# Residue replacements in an 82-residue minibinder against a Campylobacterales acyltransferase

The target is an acyltransferase from Campylobacterales; the sequence shown may be one domain of it.

Target sequence: MKKNNFLEFKNVEINGEENSLYIDDTISTQSNIVIKVKGNNNNKIYLSKNIQIKGTLLISITGNNNSILIDENTFINRKLHCVIFTGGPGGLGHNCTIKIGKNVFFNGDVNLMCGEEKTSIVIGARCLFASNINLTTSDNHSIFDMQTKQRINKAGDISIGEHCWICNDVTILNHSFIGDECVIATKALVTSFASSQPPSNCIIGGIPAKIIKRGIMWDRYLKDNL

Starting minibinder sequence: SILSEAEEALDKAIEFYEAMGEEGKVTLKVLRKYKKTGALKGKDVFELQKRLRKEKDPEKAQALQDVLIFGIHPDGFPAYKQ

All structures and binding outcomes described here were computed by a model; none was measured in an experiment.

## 1. Q65E and I69V

The first candidate carried two replacements in helix 4 of the binder, Q65E and I69V. Predicted binding was greatly reduced, and the starting design remained the incumbent. Q65 had hydrogen-bonded to the target's N95 and T97 and to the backbone of its N65 and C96, while I69 had packed against Y46, S67, I68, L69 and T97. With both residues changed, the model no longer placed the binder with confidence. A negative charge at 65 may suit these polar neighbors less well than a neutral amide, but the two effects cannot be separated.

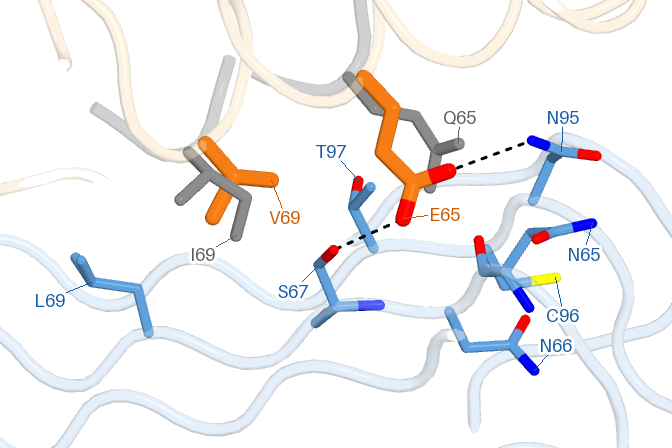
Close-up of Q65E and I69V, with old side chains in gray, new ones in orange and target residues, including N65, N95 and T97, in blue. Throughout, dashed lines are the polar contacts of just the one model drawn; the discussion ignores those that don't recur across predictions.

## 2. V45N

This candidate replaced a single helix 3 residue, V45N. It was less likely to bind, by the model, and the incumbent was kept. V45 had packed on the target's V122, whereas N45 made only marginal contact with V122 and S159. The binder's Q49 gained a hydrogen bond to S159, but F70 lost its packing on the target's L69. The likely reason is polarity: asparagine is a poor substitute for valine beside a nonpolar side chain.

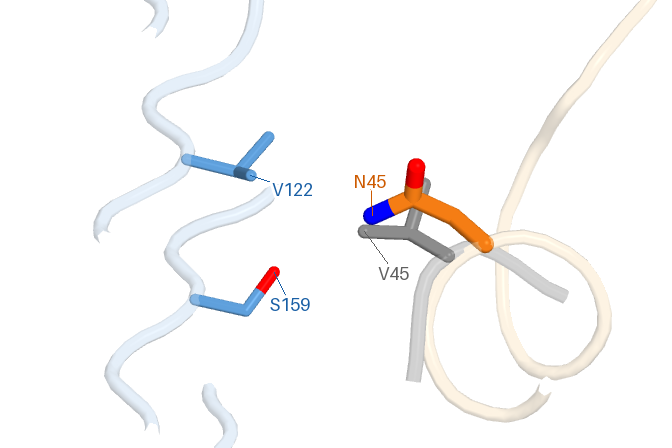
Close-up of V45N with target residues V122 and S159.

## 3. F46I and Y80M

Here F46I, in helix 3, was combined with Y80M, in a loop near the binder's C-terminus. Predicted binding was improved, and the candidate became the incumbent. F46 had packed on the target's F177 and S195; I46 kept both contacts and added P198. Y80 had only grazed the target's R126, and M80 had no steady contact. The smaller aliphatic side chain at 46 may fit this surface better, although the pair was never split to test that.

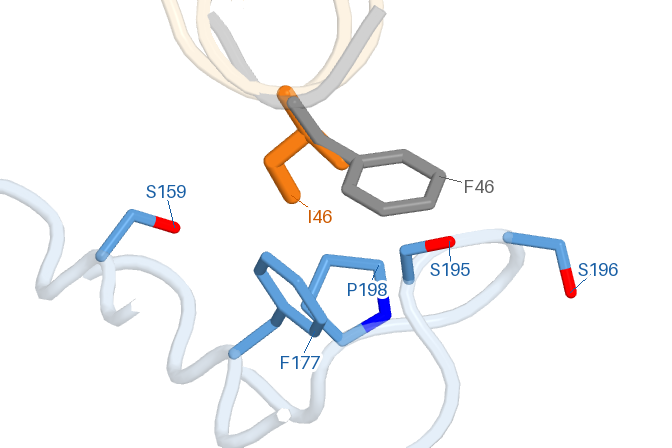
Close-up of F46I with target residues including F177, S195 and P198.

## 4. Q49K and L68Y

The next candidate joined Q49K in helix 3 to L68Y in helix 4. The model gave it a large predicted loss, so the incumbent stayed. Q49 had hydrogen-bonded to the target's S120 and to the backbone of S120 and I158, and had packed on D157. K49 instead formed a salt bridge with D157 and a hydrogen bond to the backbone of K118. Y68 packed on T97 and hydrogen-bonded to S120, where L68 had made only slight contact. The binder shifted, and V45 and I46 lost their packing on V122 and F177. These losses may outweigh the new polar contacts, but this pair does not show which replacement was responsible.

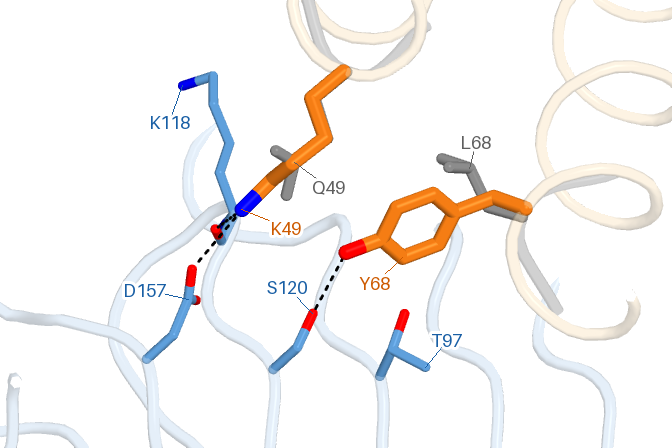
Close-up of Q49K and L68Y, the old binder laid onto the new pose, with target residues T97, K118, S120 and D157.

## 5. I2K

I2K replaced a helix 1 residue near the binder's N-terminus. Predicted binding was essentially unchanged, and the incumbent was retained. I2 had made slight contact with the target's S48, while K2 formed a salt bridge with the target's D71. The opposite charges explain the new contact, but the contacts do not show why it brought no predicted gain.

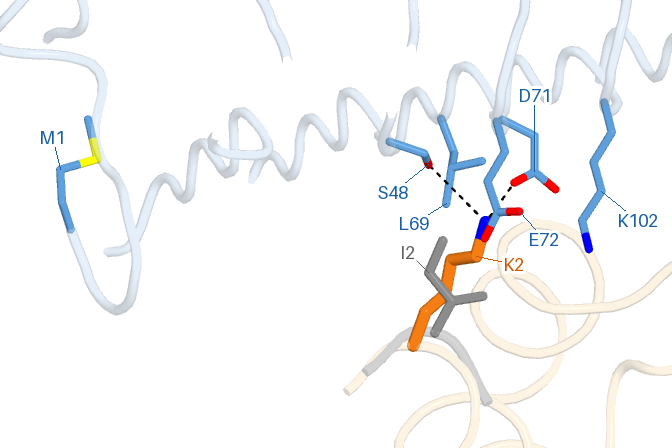
Close-up of I2K with target residues including S48 and D71.

## 6. A61L

A61L enlarged a nonpolar side chain in helix 4. The candidate was more likely to bind, by the model, and became the incumbent. A61 had only brushed the target's N95; L61 packed on both N95 and K118. The extra size of leucine probably accounts for the broader contact.

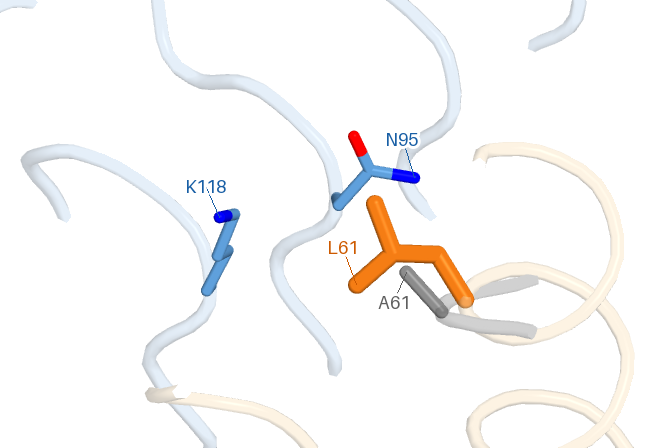
Close-up of A61L with target residues N95 and K118.

## 7. F70N

F70N changed an aromatic residue at the end of helix 4. Predicted binding was reduced, and the incumbent was kept. F70 had packed on the target's Y46 and L69, but N70 made only faint contact with K99. The binder shifted: D66 gained a salt bridge with K44 and L68 packed on T97 and V122, while I69 lost I68 and P74 lost E162. Losing a large aromatic side chain beside Y46 and L69 is the likeliest cause.

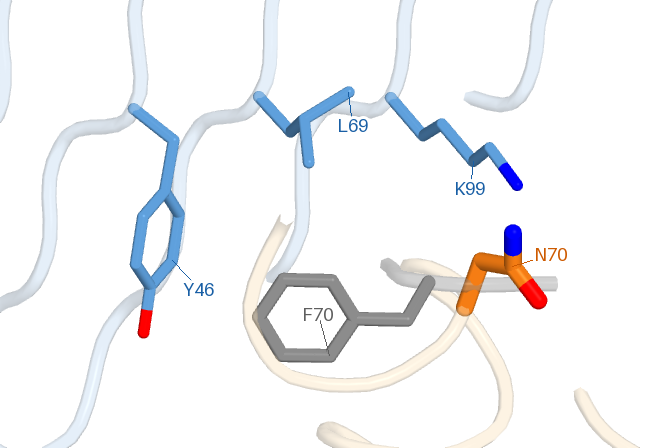
Close-up of F70N with target residues Y46, L69 and K99.

## 8. L61D and K81Y

This candidate paired L61D in helix 4 with K81Y in the C-terminal loop. It showed a large predicted loss, and the incumbent remained in place. L61 had packed on the target's N95 and K118; D61 formed a hydrogen bond with N95 and a salt bridge with K118. Residue 81 had no steady target contact before or after. Elsewhere, R53 lost contacts with E117 and T119, and Q65 lost its hydrogen bond to N95. The new polar contacts may not have compensated for these losses, though the two replacements were not tested apart.

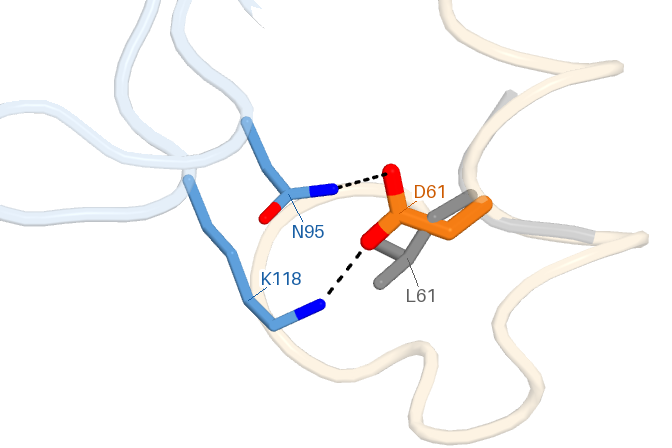
Close-up of L61D with target residues N95 and K118.

## 9. Q65L and A79W

Q65L, in helix 4, was made together with A79W, in the C-terminal loop. Predicted binding was reduced, and the incumbent stayed. L65 still packed on the target's N95 but lost every hydrogen bond Q65 had made, to N95, T97 and the backbone of N65 and C96. Residue 79 touched nothing steadily in either form. The binder also shifted, and Q49 lost its hydrogen bond to the backbone of S120. Leucine's inability to replace the polar contacts of glutamine is a plausible cause, with A79W's share unknown.

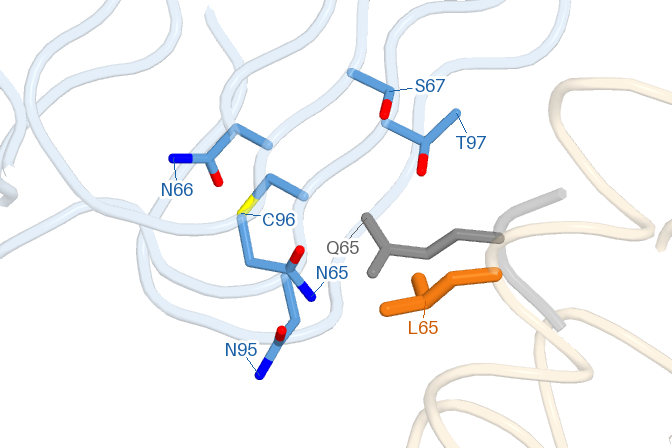
Close-up of Q65L with target residues including N65, N95, C96 and T97.

## 10. R53K and L68R

R53K in helix 3 and L68R in helix 4 were introduced together. The result was a large predicted loss, leaving the incumbent unchanged. R53 had hydrogen-bonded to the backbone of the target's E117 and A155 and had packed on K118, T119 and D157; L68 had made slight contact with T97, K99 and S120. The model found no reliable placement for the new pair. R68 would bring positive charge near K99, a possible source of repulsion, but R53K may matter as much.

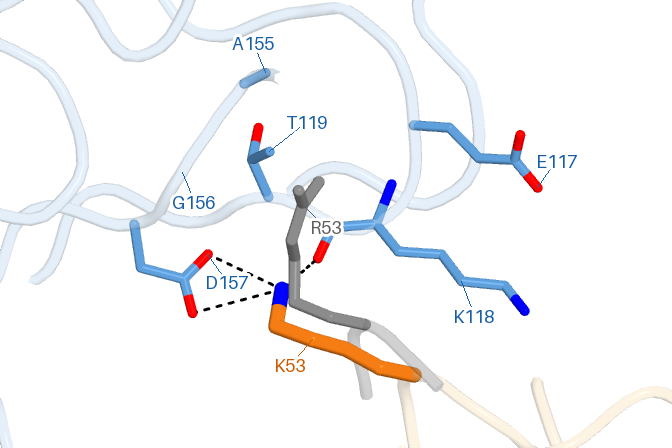
Close-up of R53K with target residues including E117, K118, A155 and D157.

## 11. Q65K and P78E

Q65K, in helix 4, was combined with P78E, in the C-terminal loop. The candidate was less likely to bind, by the model, and the incumbent was kept. K65 held its packing and hydrogen bond with the target's N95 and its hydrogen bond to the backbone of N65, but lost those to T97 and the backbone of C96. P78 had barely met R126, and E78 had no steady contact. Lysine seems to replace only part of glutamine's polar network, though P78E may have contributed.

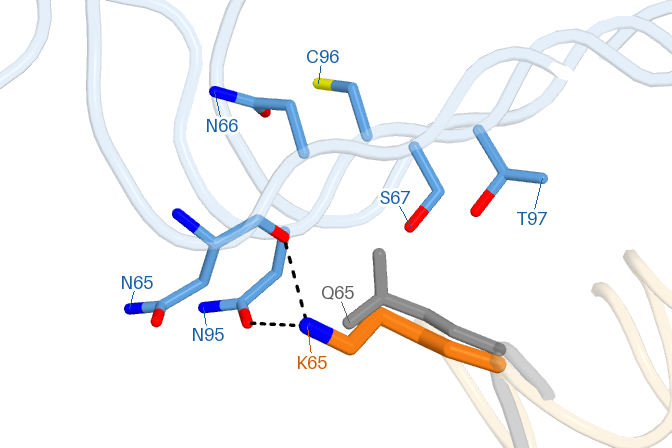
Close-up of Q65K with target residues including N65, N95, C96 and T97.

## 12. Q49K

This time Q49K was made alone. Predicted binding was again greatly reduced, and the incumbent held. K49 kept a hydrogen bond to the target's S120 and gained a salt bridge with D157, but lost the hydrogen bonds to the backbone of S120 and I158. Nearby, V45 lost V122, and I46 lost F177 and P198. Lysine at 49 was therefore enough for a large predicted loss, probably because one salt bridge did not offset the lost contacts.

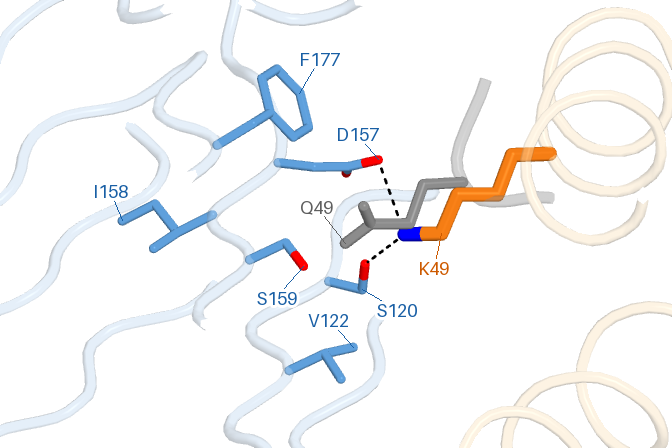
Close-up of Q49K with target residues including S120, V122, D157, I158 and F177.

## 13. G71D

G71D placed a charged residue in the loop after helix 4. Predicted binding was about the same, and the incumbent was retained. G71 had made a backbone hydrogen bond to the target's K99. D71 of the binder instead formed salt bridges with K99 and K102, but sat close to the target's own D71. The binder shifted, with I69 losing I68 and P74 losing E162. Attraction to the lysines may have been offset by like-charge repulsion and these losses.

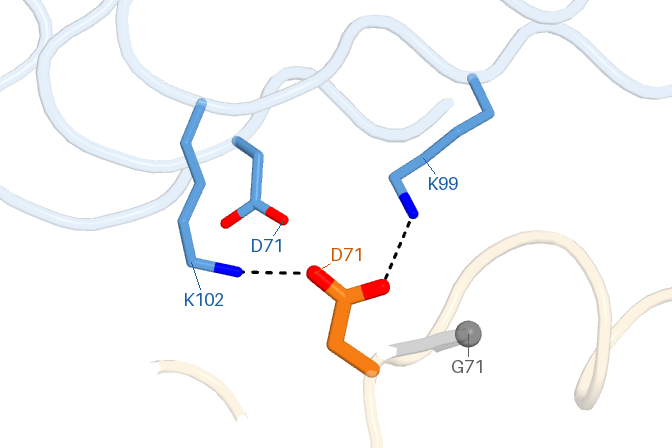
Close-up of G71D with target residues D71, K99 and K102.

## 14. H73F

H73F replaced another residue in that loop. Predicted binding was improved, and this candidate became the incumbent. H73 had made slight contact with the target's K99 and E162, whereas F73 packed on K99, V122 and G124. The backbones of L68 and D75 also gained hydrogen bonds, to K99 and R126. Phenylalanine's larger nonpolar ring probably suits the surface around V122.

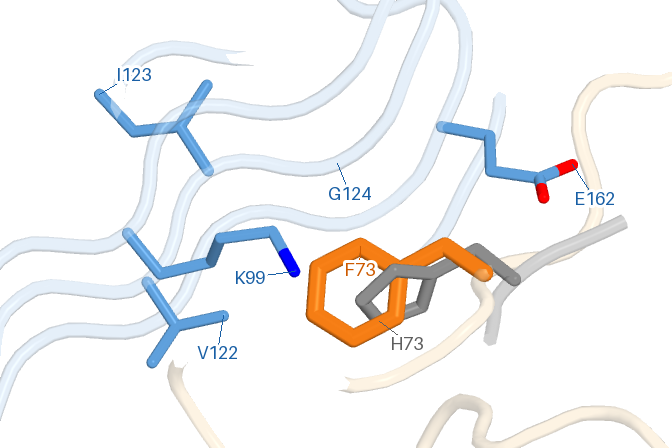
Close-up of H73F with target residues including K99, V122, G124 and E162.

## 15. F73P

F73P revisited the same position. It gave a predicted loss, and the incumbent stayed. P73 gave up the packing on the target's K99, V122 and G124, keeping only marginal contact with E162. Q65 gained a hydrogen bond to the backbone of N95, but L68 lost its backbone hydrogen bond to K99 and I69 lost Y46. Proline's smaller, non-aromatic side chain likely cannot cover the same surface.

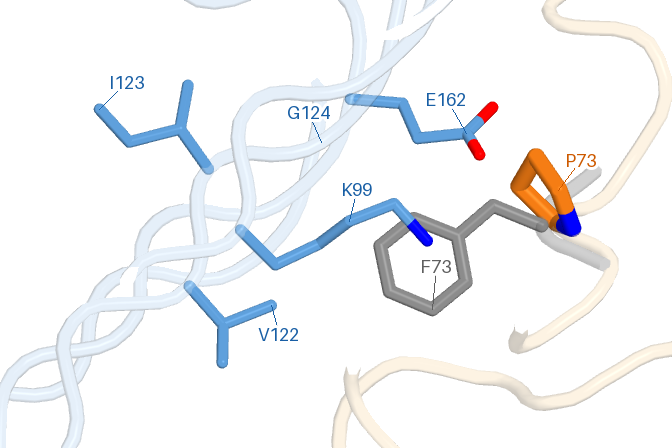
Close-up of F73P with target residues including K99, V122, G124 and E162.

## 16. I2V and L68K

The last candidate combined I2V in helix 1 with L68K in helix 4. It showed a large predicted loss, and the incumbent was kept. I2 had packed on the target's M1, but V2 had no steady contact. The backbone hydrogen bond from L68 to K99 gave way to one between K68 and T97, and the binder took up a different pose. Positive charge near K99 may be unfavorable, but the pair leaves the cause open.

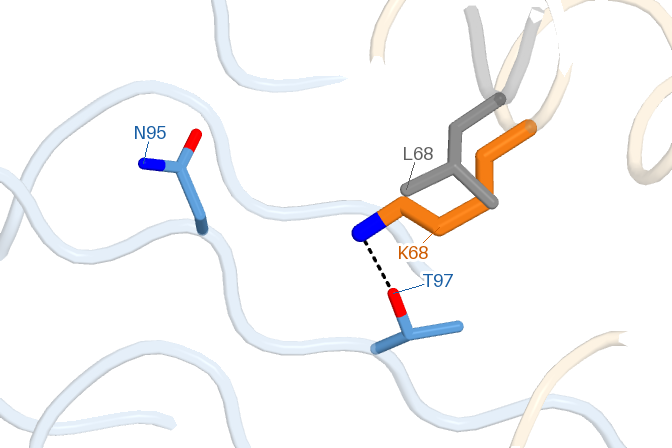
Close-up of L68K, the old binder laid onto the new pose, with target residues N95 and T97.

## Final design

The overall best was the candidate with H73F, which also carried F46I, Y80M and A61L. It showed a large predicted gain over the starting design, with a confidently modelled interface.

Final minibinder sequence: SILSEAEEALDKAIEFYEAMGEEGKVTLKVLRKYKKTGALKGKDVIELQKRLRKEKDPEKLQALQDVLIFGIFPDGFPAMKQ

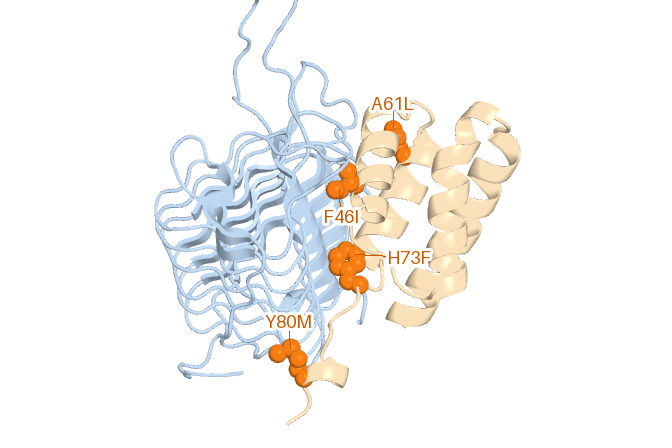
The whole final complex, with the target in pale blue, the binder in pale orange and the side chains that differ from the start as orange spheres.

## What this target wants from a binder

The predictions favor a nonpolar patch bordered by precise polar contacts. In helix 3, they favor valine at 45 against V122, and isoleucine at 46 against F177, S195 and P198, although F46I was tested only with Y80M. In helix 4, leucine at 61 was favored over alanine, and phenylalanine at 70 over asparagine. In the following loop, phenylalanine at 73 was favored over both histidine and proline.

Glutamine is the favored residue at 49 and 65, where it reaches both side chains and backbone of the target. Lysine at 49 is best avoided, as it brought a large predicted loss even alone. At 65, glutamate, leucine and lysine all accompanied losses, but always beside a second replacement. Keeping R53, L68 and I69 is also the cautious choice, since their changes were likewise tested only in pairs.

New charges deserve care. Salt bridges formed by K2, K49, D61 and D71 of the binder never came with a predicted gain. A new contact is worth most, by these predictions, when the surrounding ones survive.